# Mutating an antibody Fv against a DUF2703 domain-containing protein

The target is a DUF2703 domain-containing protein from a Chloroflexota bacterium. Its binding site is made largely of loops, flanked by helices and strands, and mixes prolines and other nonpolar residues with scattered charges.

Target sequence: MRIQLLWYPDCPSHPQAREMLARTLKELGMDATVEEICVQDWDQAREHLFPGSPTFRIDGVDIDEDGAAAMGVALTCRTYDRPGSGFGPLPAKGQLAEAIRRAANL

Starting Fv: VH: QVQLKESGPGLVQPSQTLSLTCTVSGFSLTESDVNWVRQATGRGLEWMGGVLANGKTGYNSALKSRLTITRDTSKSQVFLKMHSLQSEDTATYYCARYGSAVSSTDGRRIAWGQGTTVTVSS VL: DIQMTQSPASLSASLGETVTIECRASEDIYGILAWYQQKPGKSPQLLIYNANKLATGVPSRFSGSGSGTQYSLKINSLQSEDVASYFCQHYFPNIFTFGGGTKLELK

Backbone model:
């Protein structure tokens, strides 16, 4: 499977997103190709249909498609609705793990 | 260059409606968030509400019942309307632009207007 | 709603001293925090964004640190021009909260 992590320069949550992805893959025993894409301006944001930083895509599909659609194209913080925890710039750990399991048919 | 300027009446009577305009230049309203913040003399800063680049609005829950924020992107203007004014609404009102450094043509991430003072007095 | 608790509310210090101002969030704010300096009759001026990034033109004696719920502004080698009020702010889209402020005075 191919995982993309999209972010903008100096996003304060990008290091945590990278760590979360690495830890989740290790805990699931998964090996994946990880591509990090730095979105540097609004032209690139439109090109990538970028819904804010950080964004996780698995085989081209956002881990929270409804949340991405609600954001639209935005060169700003990504908003995840995390059940029981409210809105924030990172997904719940279970959201990322579930999306990876689904793509791997686990 | 990124600039914001607040304009509106300086003196308003109690129970009346406040209407303020934030005129912006150096950035597109469709690419930045604009927020309204007020400060009573000798007091802290209070977020009132804002409009995101995508046009969605958000409000301070304490003010939401009497506050409306709108914009006209073609005129580069953001509007604040707040009804049922009282003396505690006397403050300096600011608009401020929030965005990432990479979205700003002059490199400014956060920029504030000069503020406009509104006095609510009979 | 996220609450920001700033301490101390006022602070007296001598020229050349190092001062620290604290800001605590009621929940994790992921480093999405700014520090402002404000002098009487002026709009707030950005010092620090994203918790630890110095804004353009701000002297290097200012620094920010912290993560999670705990954040600090540090002023090394205090100068007379640093007499002002200081505010922290969390600025996640549509979730904006300011700290109560710290008034800094010279002894």
């Amino acid at each position: 499977m191919r995982i993309q992590l999209l972010w903008y320069p100096d996003c304060p949550s990008h290091p945590q997103a990278r760590e979360m992805l690495a830890r989740t893959l290790k805990e699931l025993g998964m090996d994946a190709t990880v591509e990090e894409i730095c979105v540097q301006d609004w032209d690139q944001a439109r090109e990538h249909l970028f819904p804010g930083s950080p964004t996780f895509r698995i085989d081209g599909v956002d881990i929270d498609e409804d949340g991405a659609a609600a954001m639209g194209v935005a060169l700003t913080c990504r908003t995840y609705d995390r059940p029981g925890s409210g809105f924030g710039p990172l997904p719940a750990k279970g959201q990322l793990a579930e999306a990876i399991r689904r793509a791997a048919n686990l | 260059q990124v600039q914001l300027k607040e304009s509106g009446p300086g003196l308003v009577q109690p129970s009346q409606t406040l209407s303020l305009t934030c005129t912006v230049s150096g950035f597109s309203l469709t690419e930045s968030d604009v927020n309204w913040v007020r400060q009573a003399t000798g007091r802290g800063l209070e977020w009132m509400g804002g409009v995101l680049a995508n046009g969605k609005t958000g409000y301070n829950s304490a003010l939401k019942s009497r506050l409306t924020i709108t914009r006209d992107t073609s005129k580069s203007q953001v509007f604040l309307k707040m009804h049922s004014l009282q003396s505690e609404d006397t403050a300096t009102y600011y608009c401020a632009r929030y965005g990432s450094a990479v979205s700003s043509t002059d490199g400014r991430r956060i920029a504030w207007g000069q503020g406009t003072t509104v006095t609510v007095s009979s | 709603d996220i609450q920001m608790t700033q301490s101390p509310a006022s602070l007296s210090a001598s020229l050349g001293e190092t001062v620290t101002i604290e800001c605590r969030a009621s929940e994790d704010i992921y480093g999405i925090l700014a520090w402002y300096q404000q002098k009487p009759g002026k709009s707030p001026q950005l010092l620090i964004y994203n918790a630890n990034k110095l804004a353009t033109g701000v002297p290097s004696r200012f620094s920010g640190s912290g993560s999670g719920t705990q954040y600090s502004l540090k002023i090394n080698s205090l100068q007379s021009e640093d007499v002002a009020s200081y505010f922290c702010q969390h600025y996640f889209p549509n979730i904006f909260t300011f700290g109560g402020g710290t008034k800094l005075e010279l002894k």

Residues are numbered sequentially along each chain, and binder positions are labelled heavy or light. All structures are computed, and each outcome comes from comparing predicted interfaces rather than from measurement.

## Step 1

Heavy E31I + light Y30L + light N50L makes three positions aliphatic. Heavy E31 contacts target W42 and forms a salt bridge with R46. Light Y30 hydrogen-bonds to target R82 and rests on P89 and L90, while light N50 bonds to the target D10 backbone and touches P12.

This binder is predicted to underperform the start by far. It has no reliable pose, but losing several polar bonds together is a plausible cause.

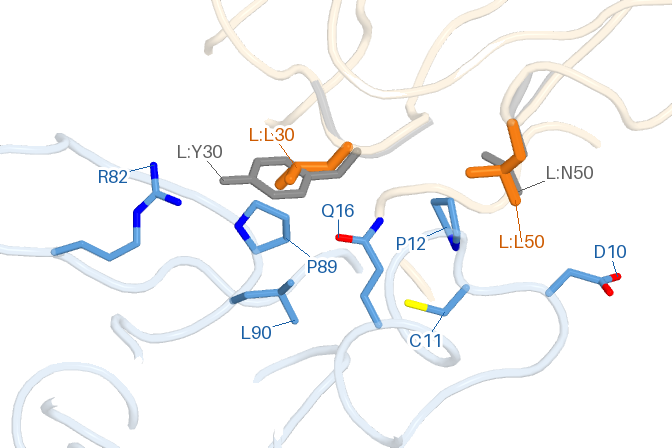
Light Y30L + N50L overlaid on the earlier pose near target D10, P12, R82 and P89, with old side chains gray, new ones orange and target residues blue. In every panel, a dashed line is a polar contact in that particular model; the discussion ignores those that don't recur across predictions.

## Step 2

Heavy N54F + light Y30H replaces an amide bonded to the target M71 backbone and shrinks the ring lying on target P89 and L90.

The variant is expected to bind much more loosely, and its placement is uncertain. Phenylalanine cannot supply the amide's hydrogen bond, and histidine may cover the nonpolar patch less well.

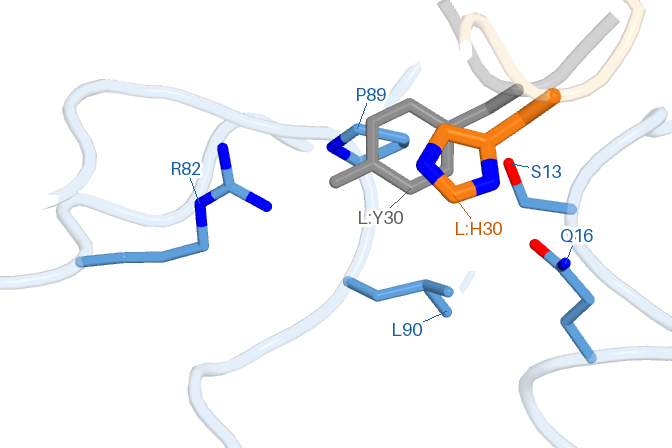
Light Y30H beside target R82, P89 and L90.

## Step 3

Light Y30A + G31F removes the tyrosine ring from target P89 and L90 and enlarges a glycine that grazes target P12.

The modelled complex shows greatly impaired binding. No dependable pose emerges, though phenylalanine may be too bulky for the glycine's place.

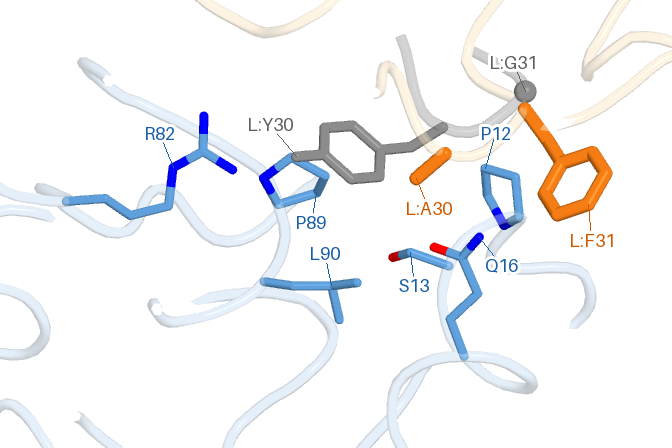
Light Y30A + G31F near target P12, P89 and L90.

## Step 4

Heavy R109Y + light Y30R + light F92Y changes an arginine with no stable contact, the tyrosine bonded to target R82, and a phenylalanine lying against target C77, T79, G88 and P89.

The binder is predicted to fall far short of the start. Both new light residues hydrogen-bond to target S13, but the pose shifts. Heavy E31 loses its packing against target W42 and its bridge to R46, and light N50 leaves target P12. These losses apparently outweigh the contacts gained.

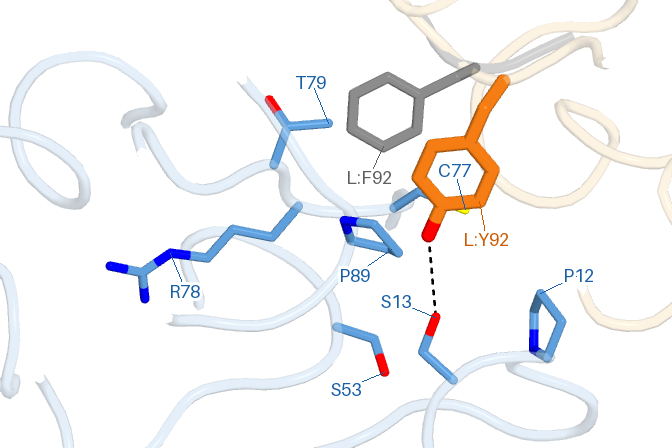
Light F92Y among target S13, C77, T79 and P89.

## Step 5

Light G31L + N50Y + K53R enlarges three residues facing target D10 and P12, including a lysine salt-bridged to D10.

Computed binding is much looser, with no trustworthy pose. The larger side chains may crowd this target loop and disrupt the hydrogen bond to its backbone.

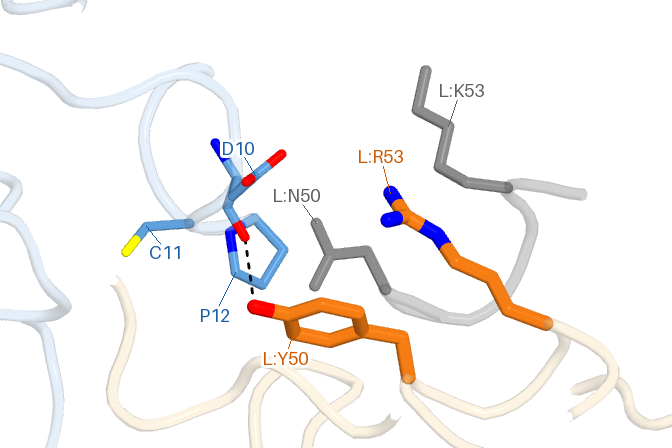
Light N50Y + K53R beside target D10, C11 and P12.

## Step 6

Heavy S103N + heavy R109Y + light I32V alters weakly engaged positions. Heavy S103 brushes target W42 and L75, heavy R109 has no stable partner, and light I32 skims target P12, C77 and P89.

The complex shows severely impaired predicted binding. Heavy N103 bonds to and packs against target Y8, and light V32 meets target P12, so the contacts do not explain the loss.

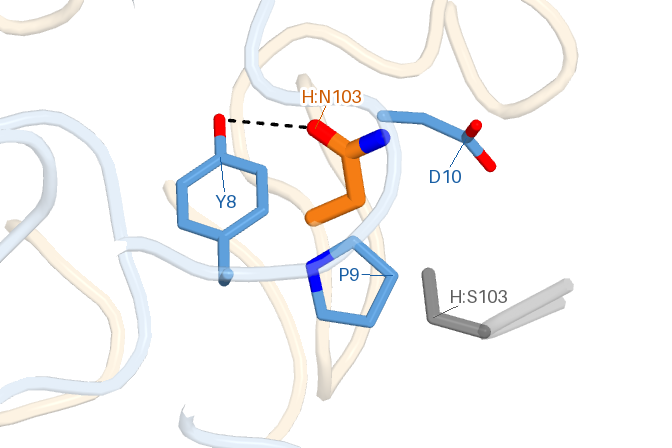
Heavy S103N near target Y8, P9 and D10, with the old binder overlaid on the new pose.

## Step 7

Heavy N54G + light Y30H removes the side chain bonded to target M71 and again replaces the tyrosine on target P89 and L90.

This binder trails the start by a wide predicted margin and cannot be placed reliably. It shares light Y30H and the loss of the heavy N54 amide with step 2, so either could be responsible.

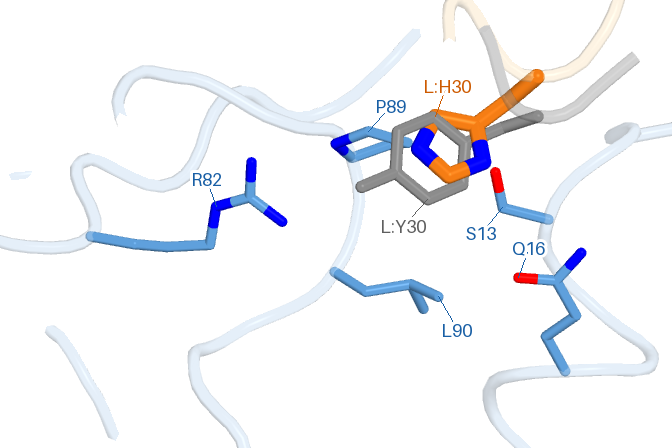
Light Y30H with target Q16, R82, P89 and L90.

## Step 8

Heavy D33N + heavy S100T + light F92L changes an aspartate without steady contacts, a serine against target Y8, and the ring over target C77, T79, G88 and P89.

The variant is expected to bind far more loosely. With no settled pose, the loss cannot be assigned to any one mutation.

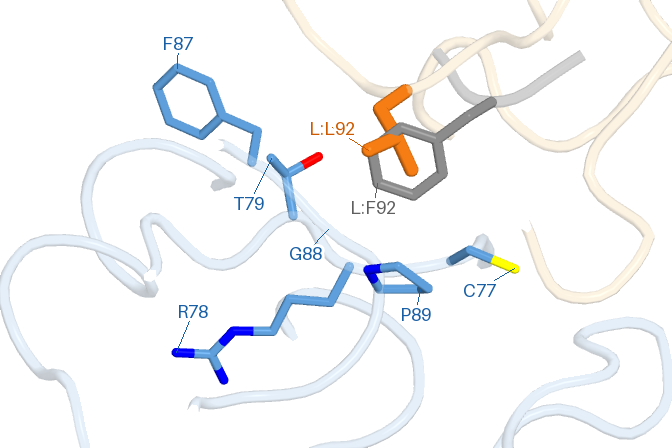
Light F92L among target C77, T79, F87 and P89.

## Step 9

Heavy S100K + light F92Y lengthens the residue touching target Y8 and adds a hydroxyl to the ring on target C77 and P89.

The complex shows sharply impaired binding in the prediction, and its geometry is uncertain. Lysine, like threonine before it, may be too large for heavy position 100, although light F92Y also features in the loss at step 4.

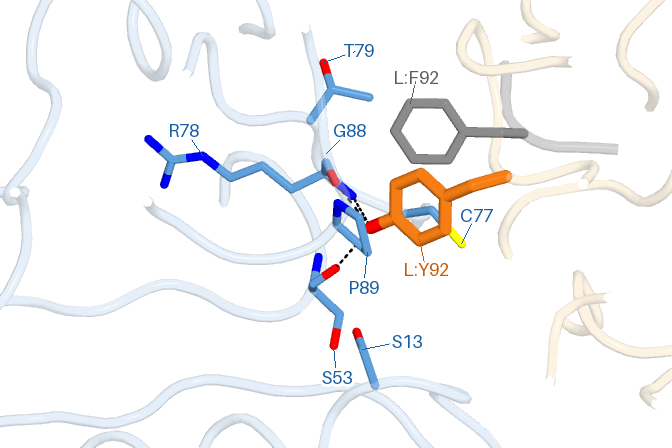
Light F92Y near target S13, C77, T79 and P89.

## Step 10

Heavy D33N + R109N neutralizes two residues, neither of which contacts the target consistently.

The binder is predicted to underperform the start badly and has no reliable pose. The starting contacts offer no explanation, though these charges might help shape the binding loops.

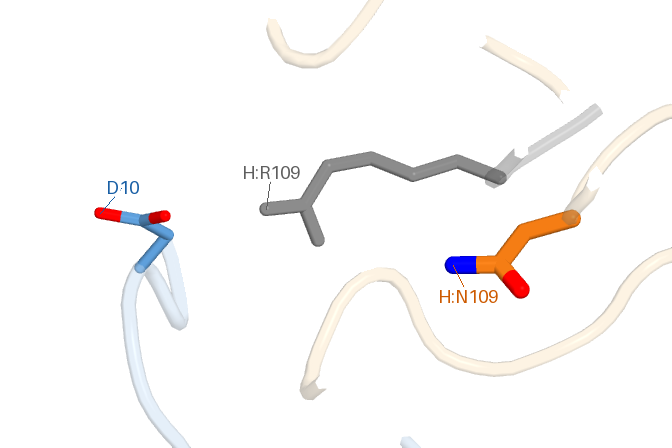
Heavy R109N with target D10.

## Step 11

Heavy N54I + light K53N replaces the hydrogen-bond partner of target M71 and the salt-bridge partner of target D10.

Modelled binding is much weaker, and the placement is unresolved. Isoleucine, like phenylalanine and glycine, lacks a side-chain donor, which suggests that the heavy N54 amide matters, though no variant isolates it.

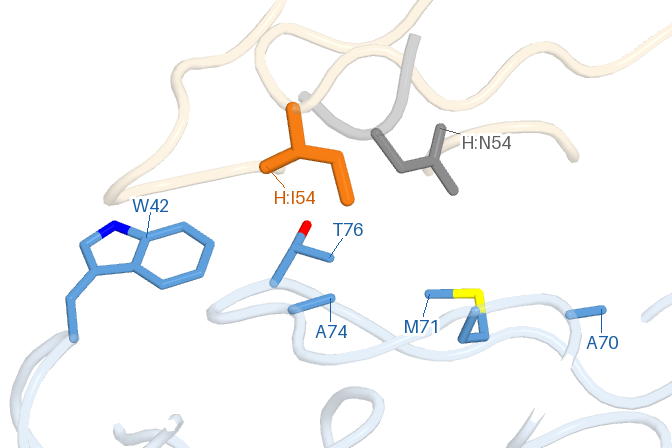
Heavy N54I near target W42, A70 and M71.

## Step 12

Heavy T30V + E31L makes two neighbours nonpolar. The threonine only grazes target W42, whereas the glutamate lies against it and pairs with target R46.

After these mutations, the complex shows heavily impaired predicted binding. No clear pose results, but removing the charge opposite target R46 is a likely contributor.

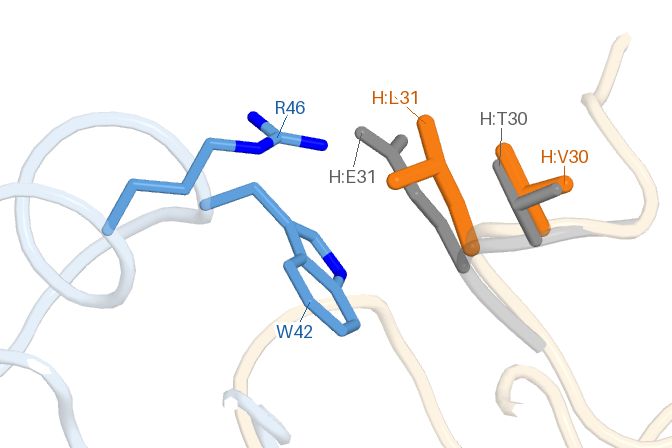
Heavy T30V + E31L overlaid on the earlier pose beside target W42 and R46.

## Step 13

Heavy T30M + heavy R109K + light N50L changes the threonine near target W42, the unengaged arginine, and the asparagine contacting target D10 and P12.

The binder falls far below the start in computed binding, again without a dependable pose. As in step 1, leucine's inability to hydrogen-bond to the target D10 backbone may contribute.

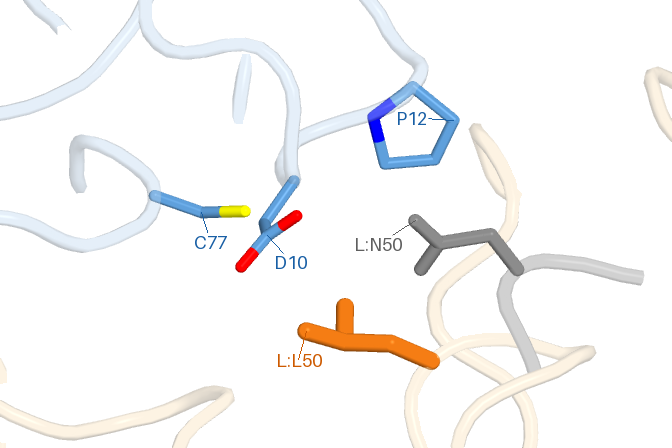
Light N50L beside target D10, P12 and C77.

## Step 14

Light Y30A + G31N truncates the tyrosine that contacts target R82, P89 and L90 and replaces the glycine near target P12.

The variant is predicted to bind more loosely, so the start remains the best design so far. Light A30 touches target S13 and light N31 touches target P12, while light K53 loses its bridge to target D10. The new contacts probably cannot compensate for the missing ring. The penalty is milder than in step 3, suggesting that light position 31 tolerates asparagine better than phenylalanine.

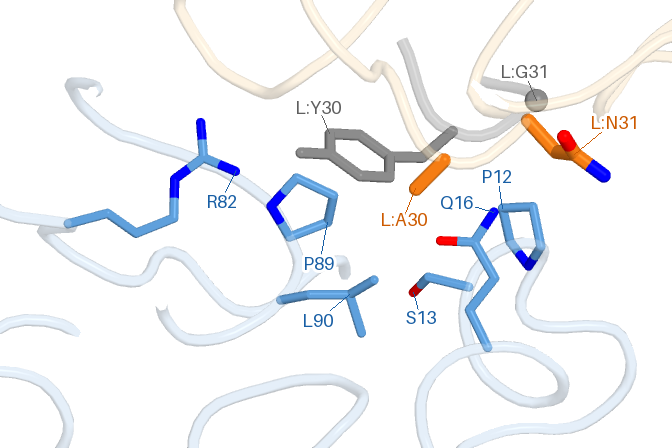
Light Y30A + G31N near target P12, S13, R82 and P89.

## Step 15

Light F92L + N94L replaces the ring on target C77, T79, G88 and P89, along with an asparagine that has no stable contact.

This binder is predicted to outbind the start, and both mutations are carried forward. Light L92 keeps the ring's partners and adds target F87. Light E27 gains a salt bridge to target R82, and light Y30 and P93 reach target Q16 and T76, respectively, although light K53 loses its bridge to target D10.

Leucine may fit this patch better than a flat ring, but light N94L could also act through loop shape. Since light F92L also appears in step 8, the accompanying mutations evidently matter.

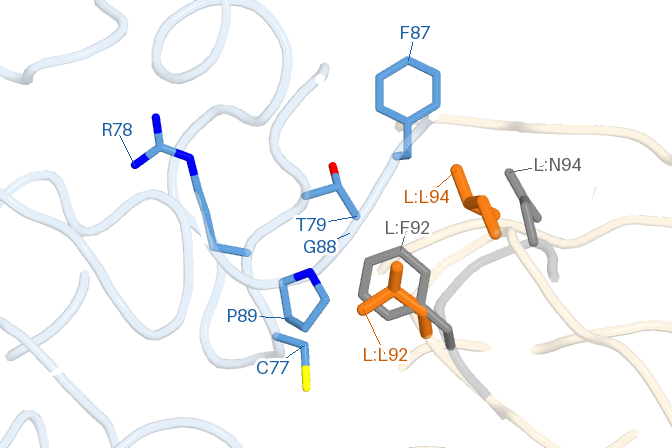
Light F92L + N94L with target C77, T79, F87 and P89.

## Step 16

Heavy K56N + heavy S100A + light I29V is applied to the new best design. There, heavy K56 only brushes target A70, heavy S100 skims target L75, and light I29 has no steady partner.

The complex shows improved predicted binding, and all three mutations are kept. Heavy N56 hydrogen-bonds to the target A70 backbone, and heavy A100 settles against target L75. Heavy N54 gains a bond to target A70 and packing against M71 and G72. Shorter side chains may let the heavy loops sit closer, offsetting the loss of the heavy E31 backbone bond to target W42 and the light P93 contact with target T76.

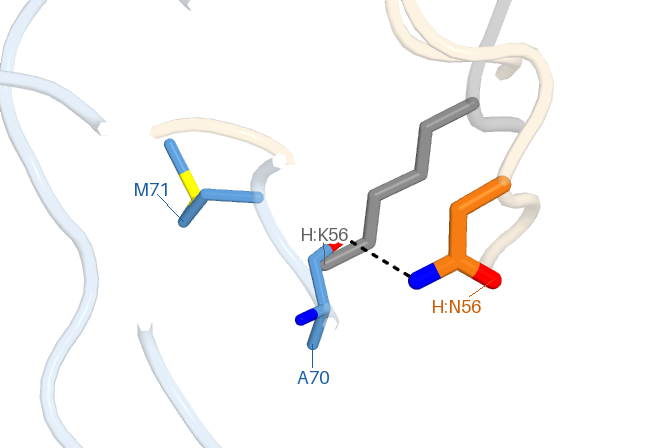
Heavy K56N beside target A70 and M71.

## Step 17

Heavy E31R + A101R reverses the charge paired with target R46 and enlarges an alanine that grazes target Y8.

The binder is predicted to underperform the best design so far and is not kept. Heavy R31 still lies against target W42 but brings a positive charge close to R46, and heavy R101 finds no stable partner. Heavy N54 also loses its packing against target M71. Repulsion in place of a salt bridge is the likely cause.

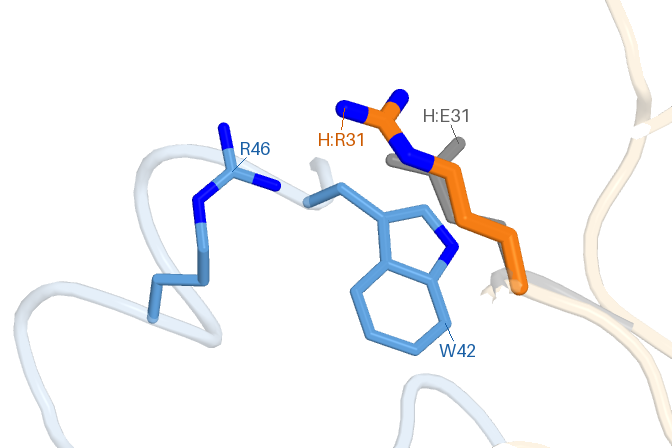
Heavy E31R beside target W42 and R46.

## Step 18

Heavy E31R + A53P combines the same charge reversal with a change to an alanine resting on target W42.

The variant is expected to bind more loosely than the best design so far. Both new residues contact target W42, but heavy R31 again sits near target R46, and heavy N54 again loses packing against target M71. The repeated pattern points to the shared charge reversal, although it is never tested alone.

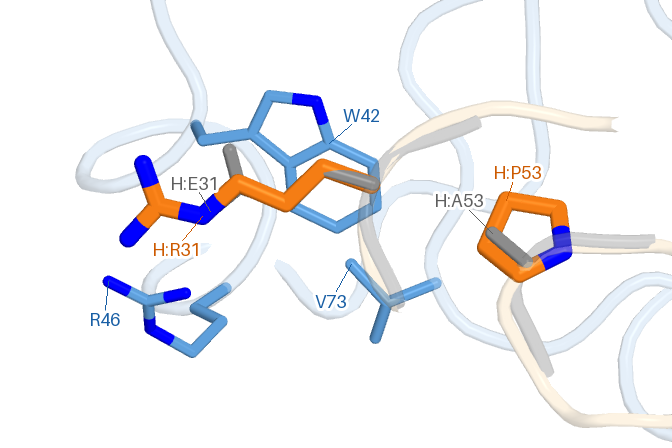
Heavy E31R + A53P near target W42, R46 and V73.

## The resulting design

The best design overall comes from step 16 and carries heavy K56N + S100A and light I29V + F92L + N94L. It is predicted to bind far better than the start, with a confidently modelled interface.

Final Fv: VH: QVQLKESGPGLVQPSQTLSLTCTVSGFSLTESDVNWVRQATGRGLEWMGGVLANGNTGYNSALKSRLTITRDTSKSQVFLKMHSLQSEDTATYYCARYGAAVSSTDGRRIAWGQGTTVTVSS VL: DIQMTQSPASLSASLGETVTIECRASEDVYGILAWYQQKPGKSPQLLIYNANKLATGVPSRFSGSGSGTQYSLKINSLQSEDVASYFCQHYLPLIFTFGGGTKLELK

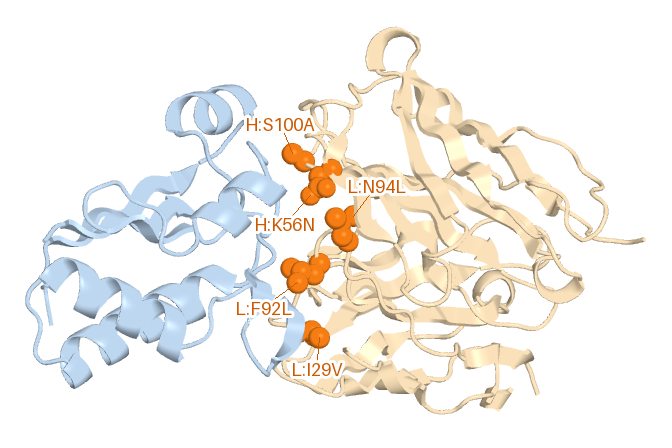
The whole final complex, with the target pale blue, the binder pale orange and side chains that differ from the start as orange spheres.

## What this target wants from a binder

Because mutations always come in groups, preferences at single positions are inferences. The predictions favor nonpolar coverage of the target surface around P12, C77, F87 and P89, supplied by tyrosine at light 30, leucine at light 92, and light I32, P93 and I95. Small residues appear to suit heavy 53 and 100, where alanines meet target W42 and L75.

They also favor short amides facing exposed backbone, with heavy N54 and N56 at target A70 and M71, and light N50 at target D10. Charges should be complementary. In the final model, heavy E31 pairs with target R46, light E27 with target R82, and the initially unengaged heavy R109 with target D10.

The predictions disfavor combinations that put a positive or nonpolar residue at heavy 31, add bulk at light 31 or heavy 100, or place tyrosine at light 92. They likewise argue against replacing light Y30, light N50, heavy D33, heavy N54 or heavy R109.